User: How does this antibody Fv sit on its target, a shikimate kinase from Alphaproteobacteria?

Target: MKQEAHAFNLVNPSQLSFRAPKTIVLVGLMGAGKTSIGRRLAKRLEIDFFDSDHEVEVAAGCPIKEIFNVYGEEAFRVGEFRVINRLLDQQTHVLATGGGSFMEEKTRNIIKQKAISVWLKADIDTLVARVSRRTDRPLLEDAGAHHDVLSQLINERYPVYEAADVIVDTFDEPTNTTVDRVIVSLAEYIRDRFPKDYVLKSI

Starting design: VH: QVQLVQSGAEVKKPGASVKVSCKASGYTFTSYYFEWVRQAPRQGLEWMGEIYPYDGTTRLNQKFKDRVTMTRDTSTSTVYMELSSLRSEDTAVYYCAREWDPRIIQYWGQGTLVTVSS VL: DIVMTQTPLSLSVTPGQPASISCRSSQSLFQGGGDIFLYWYLHKPGQPPQLLIYEADLQASGVPDRFSGSGSGTDFTLKISRVEAEDVGVYYCMQWSEYPPTFGGGTKVEIK

The two are predicted to dock like this:
Amino acid sequence: MKQEAHAFNLVNPSQLSFRAPKTIVLVGLMGAGKTSIGRRLAKRLEIDFFDSDHEVEVAAGCPIKEIFNVYGEEAFRVGEFRVINRLLDQQTHVLATGGGSFMEEKTRNIIKQKAISVWLKADIDTLVARVSRRTDRPLLEDAGAHHDVLSQLINERYPVYEAADVIVDTFDEPTNTTVDRVIVSLAEYIRDRFPKDYVLKSI
Amino acid sequence: QVQLVQSGAEVKKPGASVKVSCKASGYTFTSYYFEWVRQAPRQGLEWMGEIYPYDGTTRLNQKFKDRVTMTRDTSTSTVYMELSSLRSEDTAVYYCAREWDPRIIQYWGQGTLVTVSS
Amino acid sequence: DIVMTQTPLSLSVTPGQPASISCRSSQSLFQGGGDIFLYWYLHKPGQPPQLLIYEADLQASGVPDRFSGSGSGTDFTLKISRVEAEDVGVYYCMQWSEYPPTFGGGTKVEIK
């Protein structure tokens, strides 16, 4: 017979938390909110946050743009894999990844082995709005160019992102509303896949 | 490690121009936007505009657009703000600052006092 | 331009006690895309401004945990759980939901 601790003690989603059994890796396109959501998710779960692009820059001693210009994309992807692999061996944290990292099969395989992946899935209009606000470019001009680039990336990458462990739809809404939805989806996934490890919390 | 060093204080007459420099070190100069912010005596902070040193693209506060010019010199890792047709209300401390991430201003120069008096 | 209104204009605090600063924007800072471009700066005498809080509720690097931000829409709050002597200065909120970014009028924090 099941007893009182079997299910979540549901409170307001903004107060819900859990103990993460593995590093949580956020995947998705630019503009999906990986960094913004990831920082708040990590704060909510009381664990560290890392950004793989930042960690690649630290390891290389220069911006990613210069890595591409000097050494090319293939060299960047090799370095990116090494950085992510090293990070995944550290204490449990939230890891935001670059939009192209999950496309690399080697990187996808170590994430599947060592972490819980979350795809932050947004529609094209949401992605365009977020990218346009962050780039400080004239909105109309940037929005048009971003739409074409993002549409192409959706066609190429969304089929691969389906391999993520958890898929969370994101909308044009406050970031903490999306974080609440990520927390709920992750708690459900952890309950189903890691029943010995899940621990209900209210913050 | 990131360091922004501004040019020294200036005294100008109304109608003149002033050009404030900001020399950057400790990072890749062209990779980050620079912001210019001023503070008049007993007043709050006011954003004047920004420049992206990679290509020289600027965005200027409409309040100043006809009087402010922002430029950079990549060979010396220096950005400049020039304010023309100076008025007494332009008396202020002028700061250069650098973003850390888009729209997040983290690193500031020491400030440059510009005094406009007749 | 978005107007940022801060209250109170000044605040005298006994060391070790909490402090709270309010910031109200003339229009919602949430306009789509999910992010809240609201920031808190501390301007100490003789120093340039220092970023404390970005995106309404995230602490900048090196900022003590006693500083926290909250709010959404038009109403935002900076809290200091225990004020210390080093916290003296003028606190500014800033929005960058749209250009131009604009600052509040400031709140001067002093120690009693």

Model: All structures and outcomes here are computed predictions, not measurements. H: and L: mark the binder's heavy and light chains, target residues have no prefix, and numbering is sequential along each chain.

CDR-L1 lays L:Phe30 against Glu173 and Pro174, while the backbone of L:Gly32, L:Gly33 and L:Gly34 hydrogen-bonds to Arg133, Arg130, Asp172 and Thr175. In CDR-L2, L:Glu55 and L:Asp57 form salt bridges with Arg40. The heavy chain reaches Pro63, Lys65, Arg133 and Asp136.

User: What does H:Tyr54→Trp + L:Gly33→Trp do?

Model: It scores below the start. H:Tyr54 originally rests on Lys65, and the L:Gly33 backbone bonds to Arg130 and Asp172. The variant has no reliable pose, so crowding by either indole is only a guess.

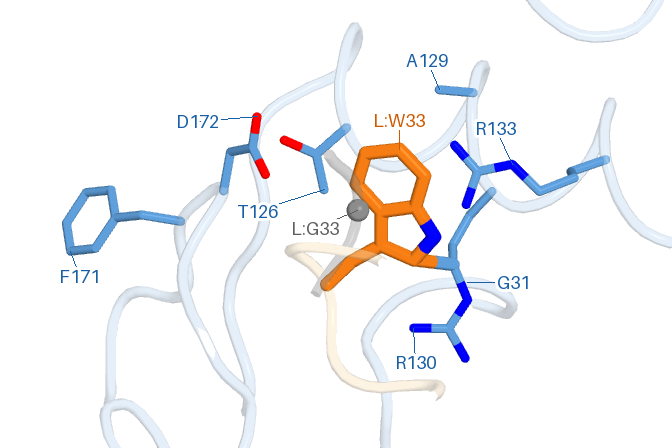
L:Gly33→Trp near Arg130, Arg133 and Asp172, with the old side chain gray, the new one orange and target residues blue. Here and below, any dashes link polar atoms that lie close in one sampled model; the text goes by what most predictions agree on, which may be fewer bonds.

User: And L:Tyr54→His + L:Glu55→Tyr?

Model: The modelled interaction gets weaker. The swaps replace the ring lying against Arg39 and an acid paired with Arg40. Losing charge beside these arginines may hurt, but the variant cannot be placed with confidence.

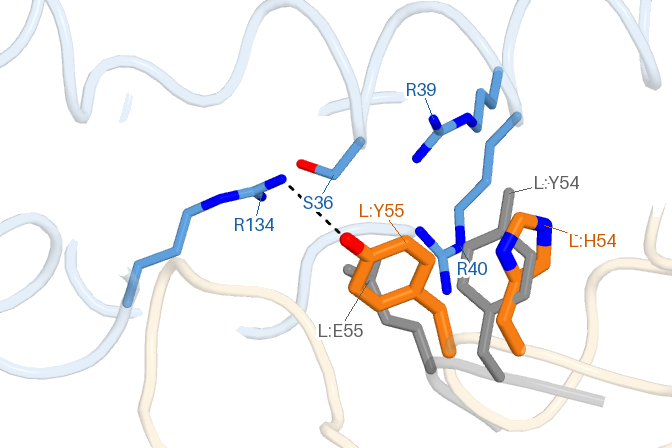
L:Tyr54→His + L:Glu55→Tyr beside Arg39 and Arg40.

User: What about L:Gly32→Met?

Model: The modelled interaction gets much stronger, making this the running best. The backbone bond to Arg133 survives, and the new side chain settles against Asp125, Thr126, Ala129 and Asp172. Flexible, nonpolar methionine probably covers helix surface that glycine leaves bare. L:Asp35 also trades its Ser36 hydrogen bond for a salt bridge with Arg130.

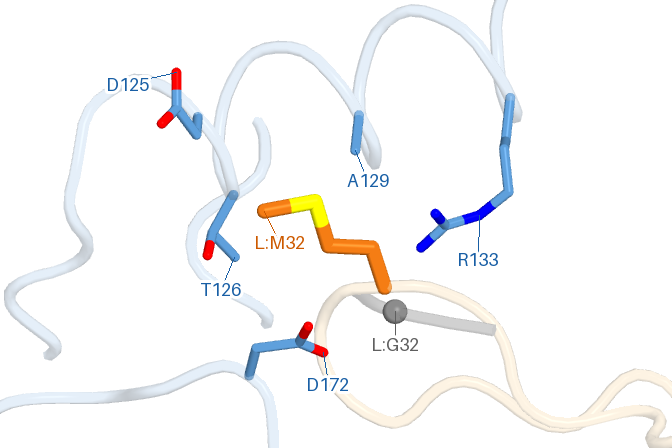
L:Gly32→Met among Asp125, Thr126, Ala129 and Asp172.

User: How does L:Trp96→His fare?

Model: It scores far below the running best. This CDR-L3 tryptophan has no stable target contact, and the variant's pose is uncertain, so contacts do not explain the drop. The ring may support the binder's own loops.

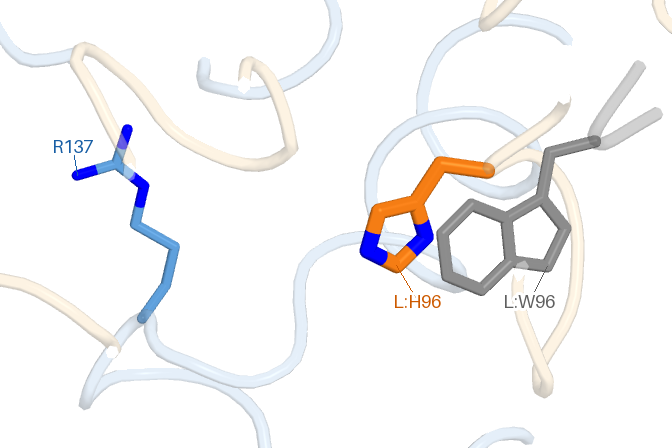
L:Trp96→His with Arg137.

User: What happens with H:Tyr33→Ile + L:Met32→Gly?

Model: The pair is predicted to be very harmful. H:Tyr33 only grazes Arg137 and Pro138, and isoleucine makes no lasting contact. Glycine keeps the Arg133 bond but surrenders methionine's packing, probably the main cost given that swap's effect alone. Restored bonds to Thr175 and Ser36 do not compensate.

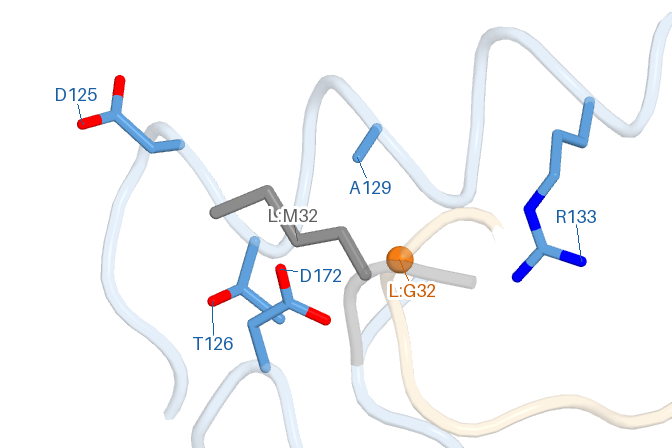
L:Met32→Gly beside Asp125, Ala129 and Arg133.

User: And L:Met32→Asn + L:Glu55→Asp?

Model: That is far inferior by the score, with no dependable pose. Polar asparagine may suit the Ala129 patch poorly, and the shorter aspartate may struggle to reach Arg40, but the trial cannot separate them.

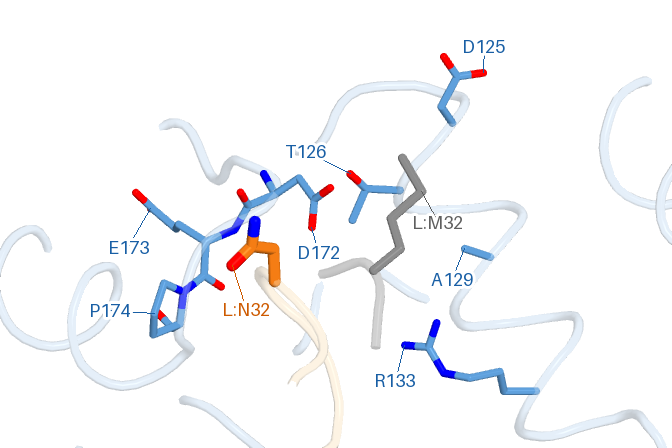
L:Met32→Asn overlaid on the earlier pose, near Ala129 and Asp172.

User: What comes of H:Tyr33→Lys + L:Phe30→Tyr?

Model: It scores above the running best, and both swaps carry forward. H:Lys33 replaces a glancing contact with a salt bridge to Asp136. L:Tyr30 keeps a ring against Asp172 and Glu173, leaves Pro174, and adds hydrogen bonds to Asp172 and the Glu173 backbone, plausibly through its hydroxyl. H:Thr28 also gains a bond to the Gly61 backbone. Either swap could be responsible.

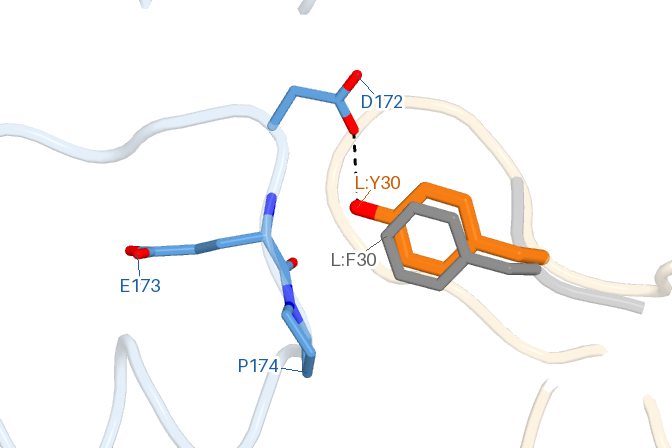
L:Phe30→Tyr beside Asp172, Glu173 and Pro174.

User: What does L:Gly33→Phe do?

Model: The modelled interaction gets much weaker. Glycine brings its backbone close to Arg130 and Asp172, probably leaving no room for a ring, though no trustworthy pose confirms this.

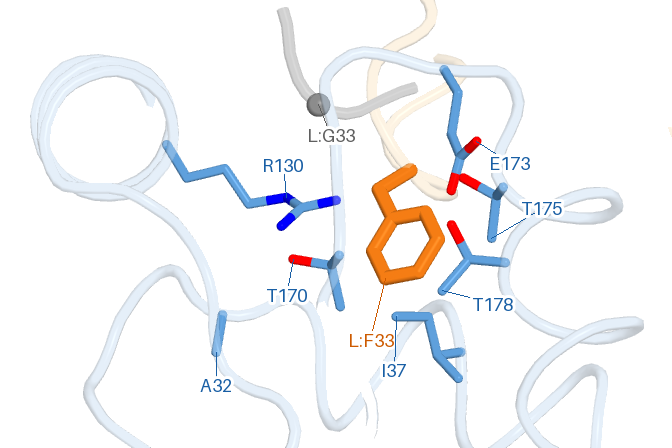
L:Gly33→Phe overlaid on the earlier pose, near Arg130, Thr170 and Thr175.

User: And L:Asp57→Pro?

Model: It is predicted to be very harmful. Aspartate pairs with Arg40, hydrogen-bonds to Asn176 and meets Lys43 through its backbone. The new pose is unresolved, but proline removes the charge and may distort the loop.

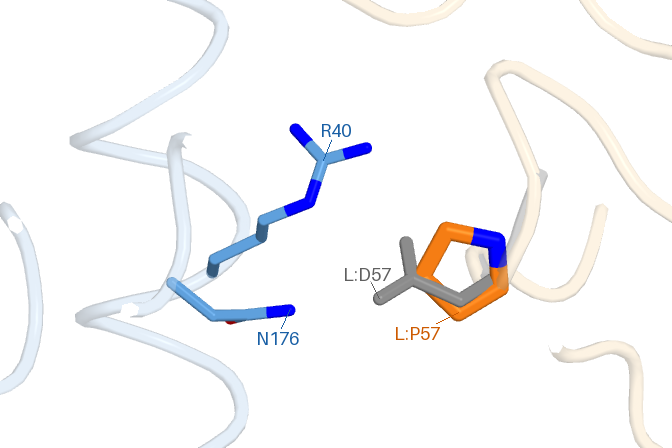
L:Asp57→Pro overlaid on the earlier pose, near Arg40 and Asn176.

User: How about L:Tyr30→Phe + L:Met32→Gly?

Model: This scores far below the running best. Phenylalanine loses tyrosine's hydrogen bonds and merely brushes the target, while glycine drops the helix packing and shifts its backbone bonding to Arg130 and Asp172. Heavy-chain contacts with Asp136 and Lys65 also vanish, suggesting that CDR-L1 helps seat the whole Fv.

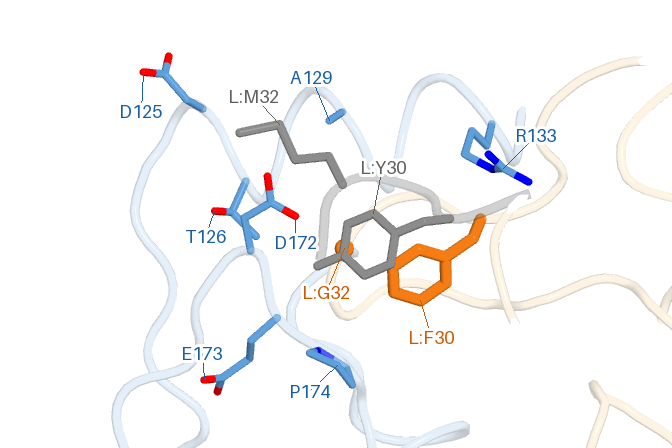
L:Tyr30→Phe + L:Met32→Gly near Ala129, Asp172 and Glu173.

User: What about H:Lys33→Tyr + L:Asp57→Asn?

Model: The variant is far inferior by the score and has no reliable placement. The swaps remove charges paired with Asp136 and Arg40 respectively, and either loss could matter.

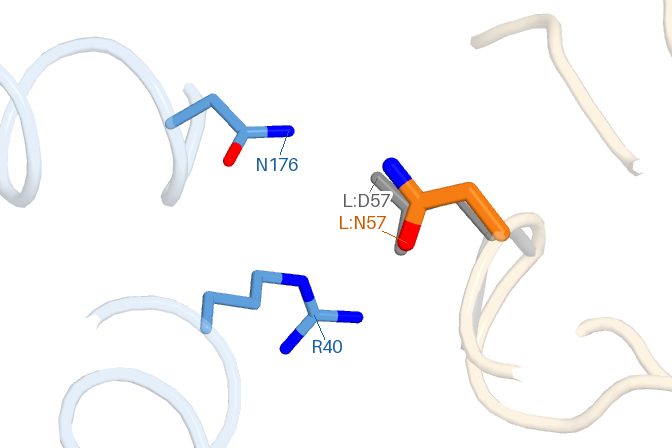
L:Asp57→Asn overlaid on the earlier pose, beside Arg40 and Asn176.

User: And H:Thr28→Ile + L:Ser97→Gln?

Model: The modelled interaction weakens sharply. Isoleucine still touches Gly61 but lacks threonine's hydroxyl and its hydrogen bond. Glutamine skims Arg133, where serine had no stable contact, and both L:Met32 and L:Asp35 lose their bonds to that arginine. Either disturbance may contribute.

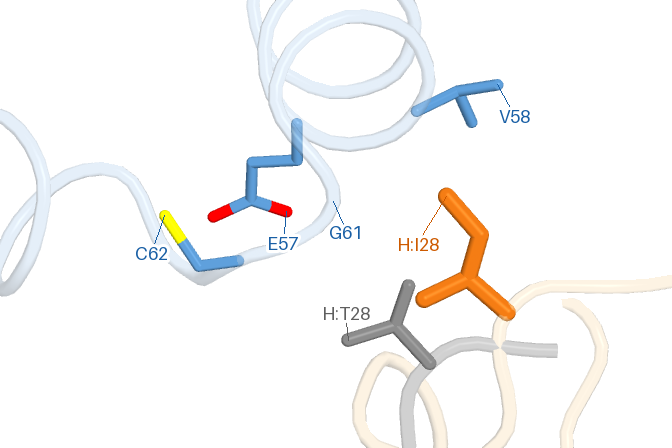
H:Thr28→Ile beside Gly61 and Cys62.

User: What does H:Phe29→Gly + H:Asp101→Arg give?

Model: It is predicted to be helpful and becomes the running best. H:Asp101 had a salt bridge with Arg39; arginine instead lies against His54 and hydrogen-bonds to it, despite the like charge of Arg39 nearby. H:Gly29 grazes Gly61, where phenylalanine had no lasting contact, and H:Thr28 loses its bond there. Reaching His54 may outweigh these costs, but neither swap is tested alone.

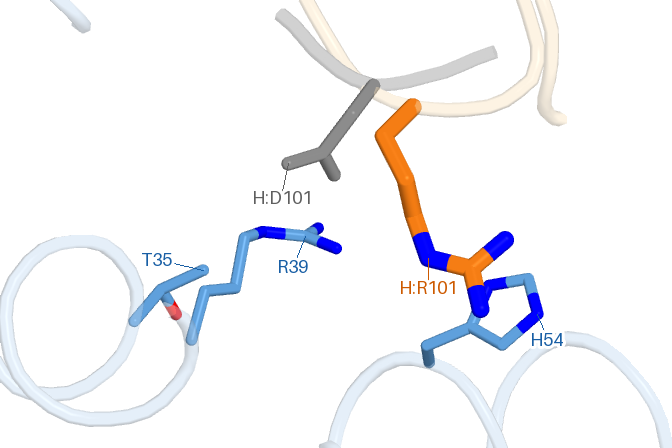
H:Asp101→Arg with Thr35, Arg39 and His54.

User: How does H:Tyr52→Leu + L:Gly34→Arg fare?

Model: It scores far below the running best. A light touch on Pro63 and glycine's backbone bond to Thr175 give way to a different pose, with leucine brushing Arg19 and Leu200 and arginine near the similarly charged Lys22. The original site may not accommodate the pair.

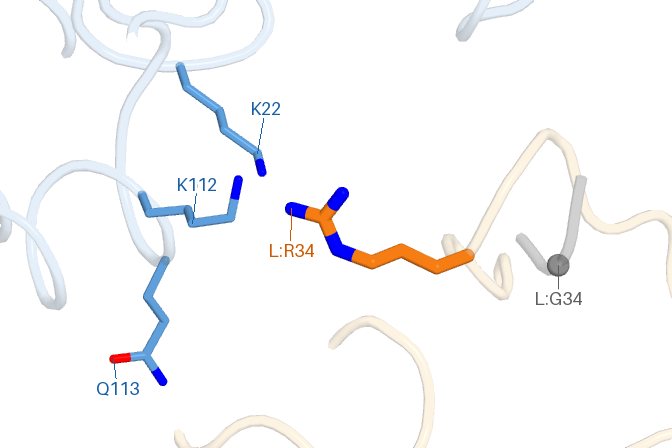
L:Gly34→Arg near Lys22, with the old binder overlaid on the new pose.

User: And H:Tyr54→Asn + L:Tyr54→Trp?

Model: That is inferior by the score. The smaller H:Asn54 loses tyrosine's packing against Pro63 and Glu66, while L:Trp54 still rests on Arg39. Contacts with His54 thin out too, and new ones to Pro63, Arg134 and Arg137 apparently fall short of compensating.

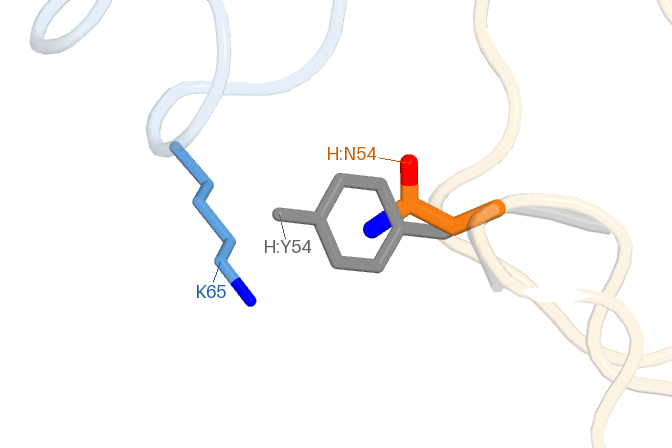
H:Tyr54→Asn near Lys65, with the old binder overlaid on the new pose.

User: What about L:Gly34→Ser?

Model: The modelled interaction gets much weaker. The backbone bond to Thr175 disappears, and serine only skims Arg130 and Arg133. L:Tyr30 lets go of Glu173 and H:Arg103 of Arg133, although L:Gln31 gains a bond to the latter. The loop probably needs glycine's small size or backbone freedom.

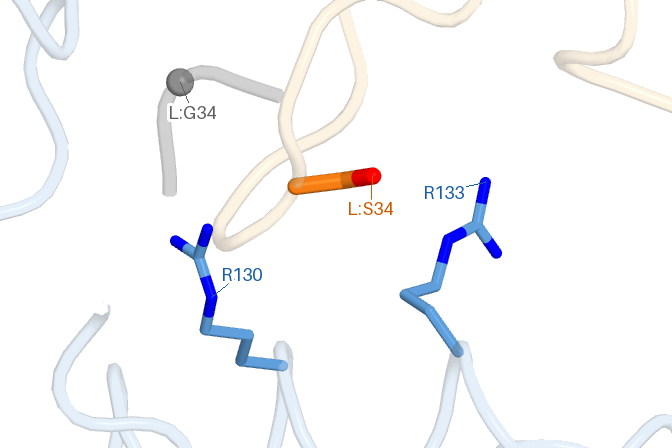
L:Gly34→Ser near Arg130 and Arg133, with the old binder overlaid on the new pose.

User: And H:Trp100→Glu?

Model: It is predicted to be very harmful. Tryptophan only brushes Arg39 and His54, and glutamate holds no stable contact. Neighbouring H:Arg101 loses its His54 hydrogen bond, so the ring may brace CDR-H3.

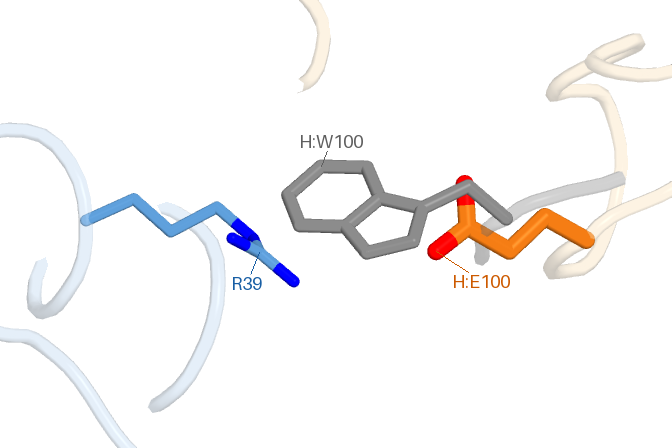
H:Trp100→Glu beside Arg39.

User: Which design comes out best overall?

Model: The one carrying H:Phe29→Gly + H:Tyr33→Lys + H:Asp101→Arg + L:Phe30→Tyr + L:Gly32→Met. It scores far above the start, with a confidently predicted interface.

Final design: VH: QVQLVQSGAEVKKPGASVKVSCKASGYTGTSYKFEWVRQAPRQGLEWMGEIYPYDGTTRLNQKFKDRVTMTRDTSTSTVYMELSSLRSEDTAVYYCAREWRPRIIQYWGQGTLVTVSS VL: DIVMTQTPLSLSVTPGQPASISCRSSQSLYQMGGDIFLYWYLHKPGQPPQLLIYEADLQASGVPDRFSGSGSGTDFTLKISRVEAEDVGVYYCMQWSEYPPTFGGGTKVEIK

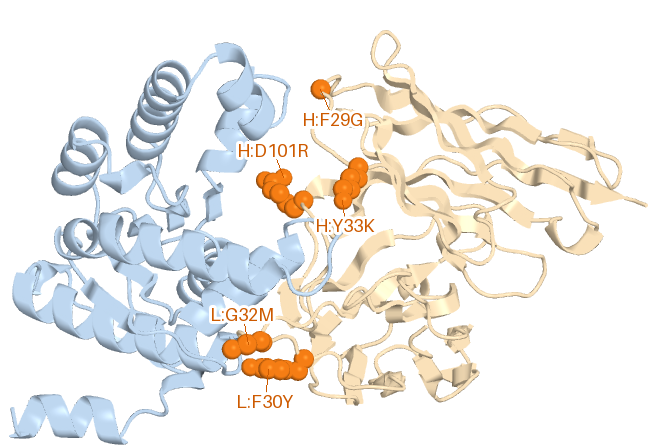
The final complex, with the target pale blue, the binder pale orange and side chains that differ from the start as orange spheres.

User: So what does this target want from a binder?

Model: The predictions favor a close-fitting CDR-L1: nonpolar L:Met32 against the Ala129 helix, the clearest single gain; L:Tyr30 offering a ring and hydrogen bonds to Asp172 and Glu173; and L:Gly33 and L:Gly34 bonding through their backbones. Acids meet the target's arginines, with L:Asp35 at Arg130 and Arg133, and L:Glu55 and L:Asp57 at Arg40.

On the heavy chain, they favor aromatic H:Tyr54 against Pro63 and Glu66, long H:Arg101 reaching His54, and positive charge near Asp136, whose final salt bridge comes from H:Arg59 rather than H:Lys33. These preferences are less certain because they rest on paired swaps.

They disfavor adding side chains at L:Gly33 or L:Gly34, removing the CDR-L2 acids, and replacing L:Trp96 or H:Trp100 with smaller polar residues, however little those rings touch the target.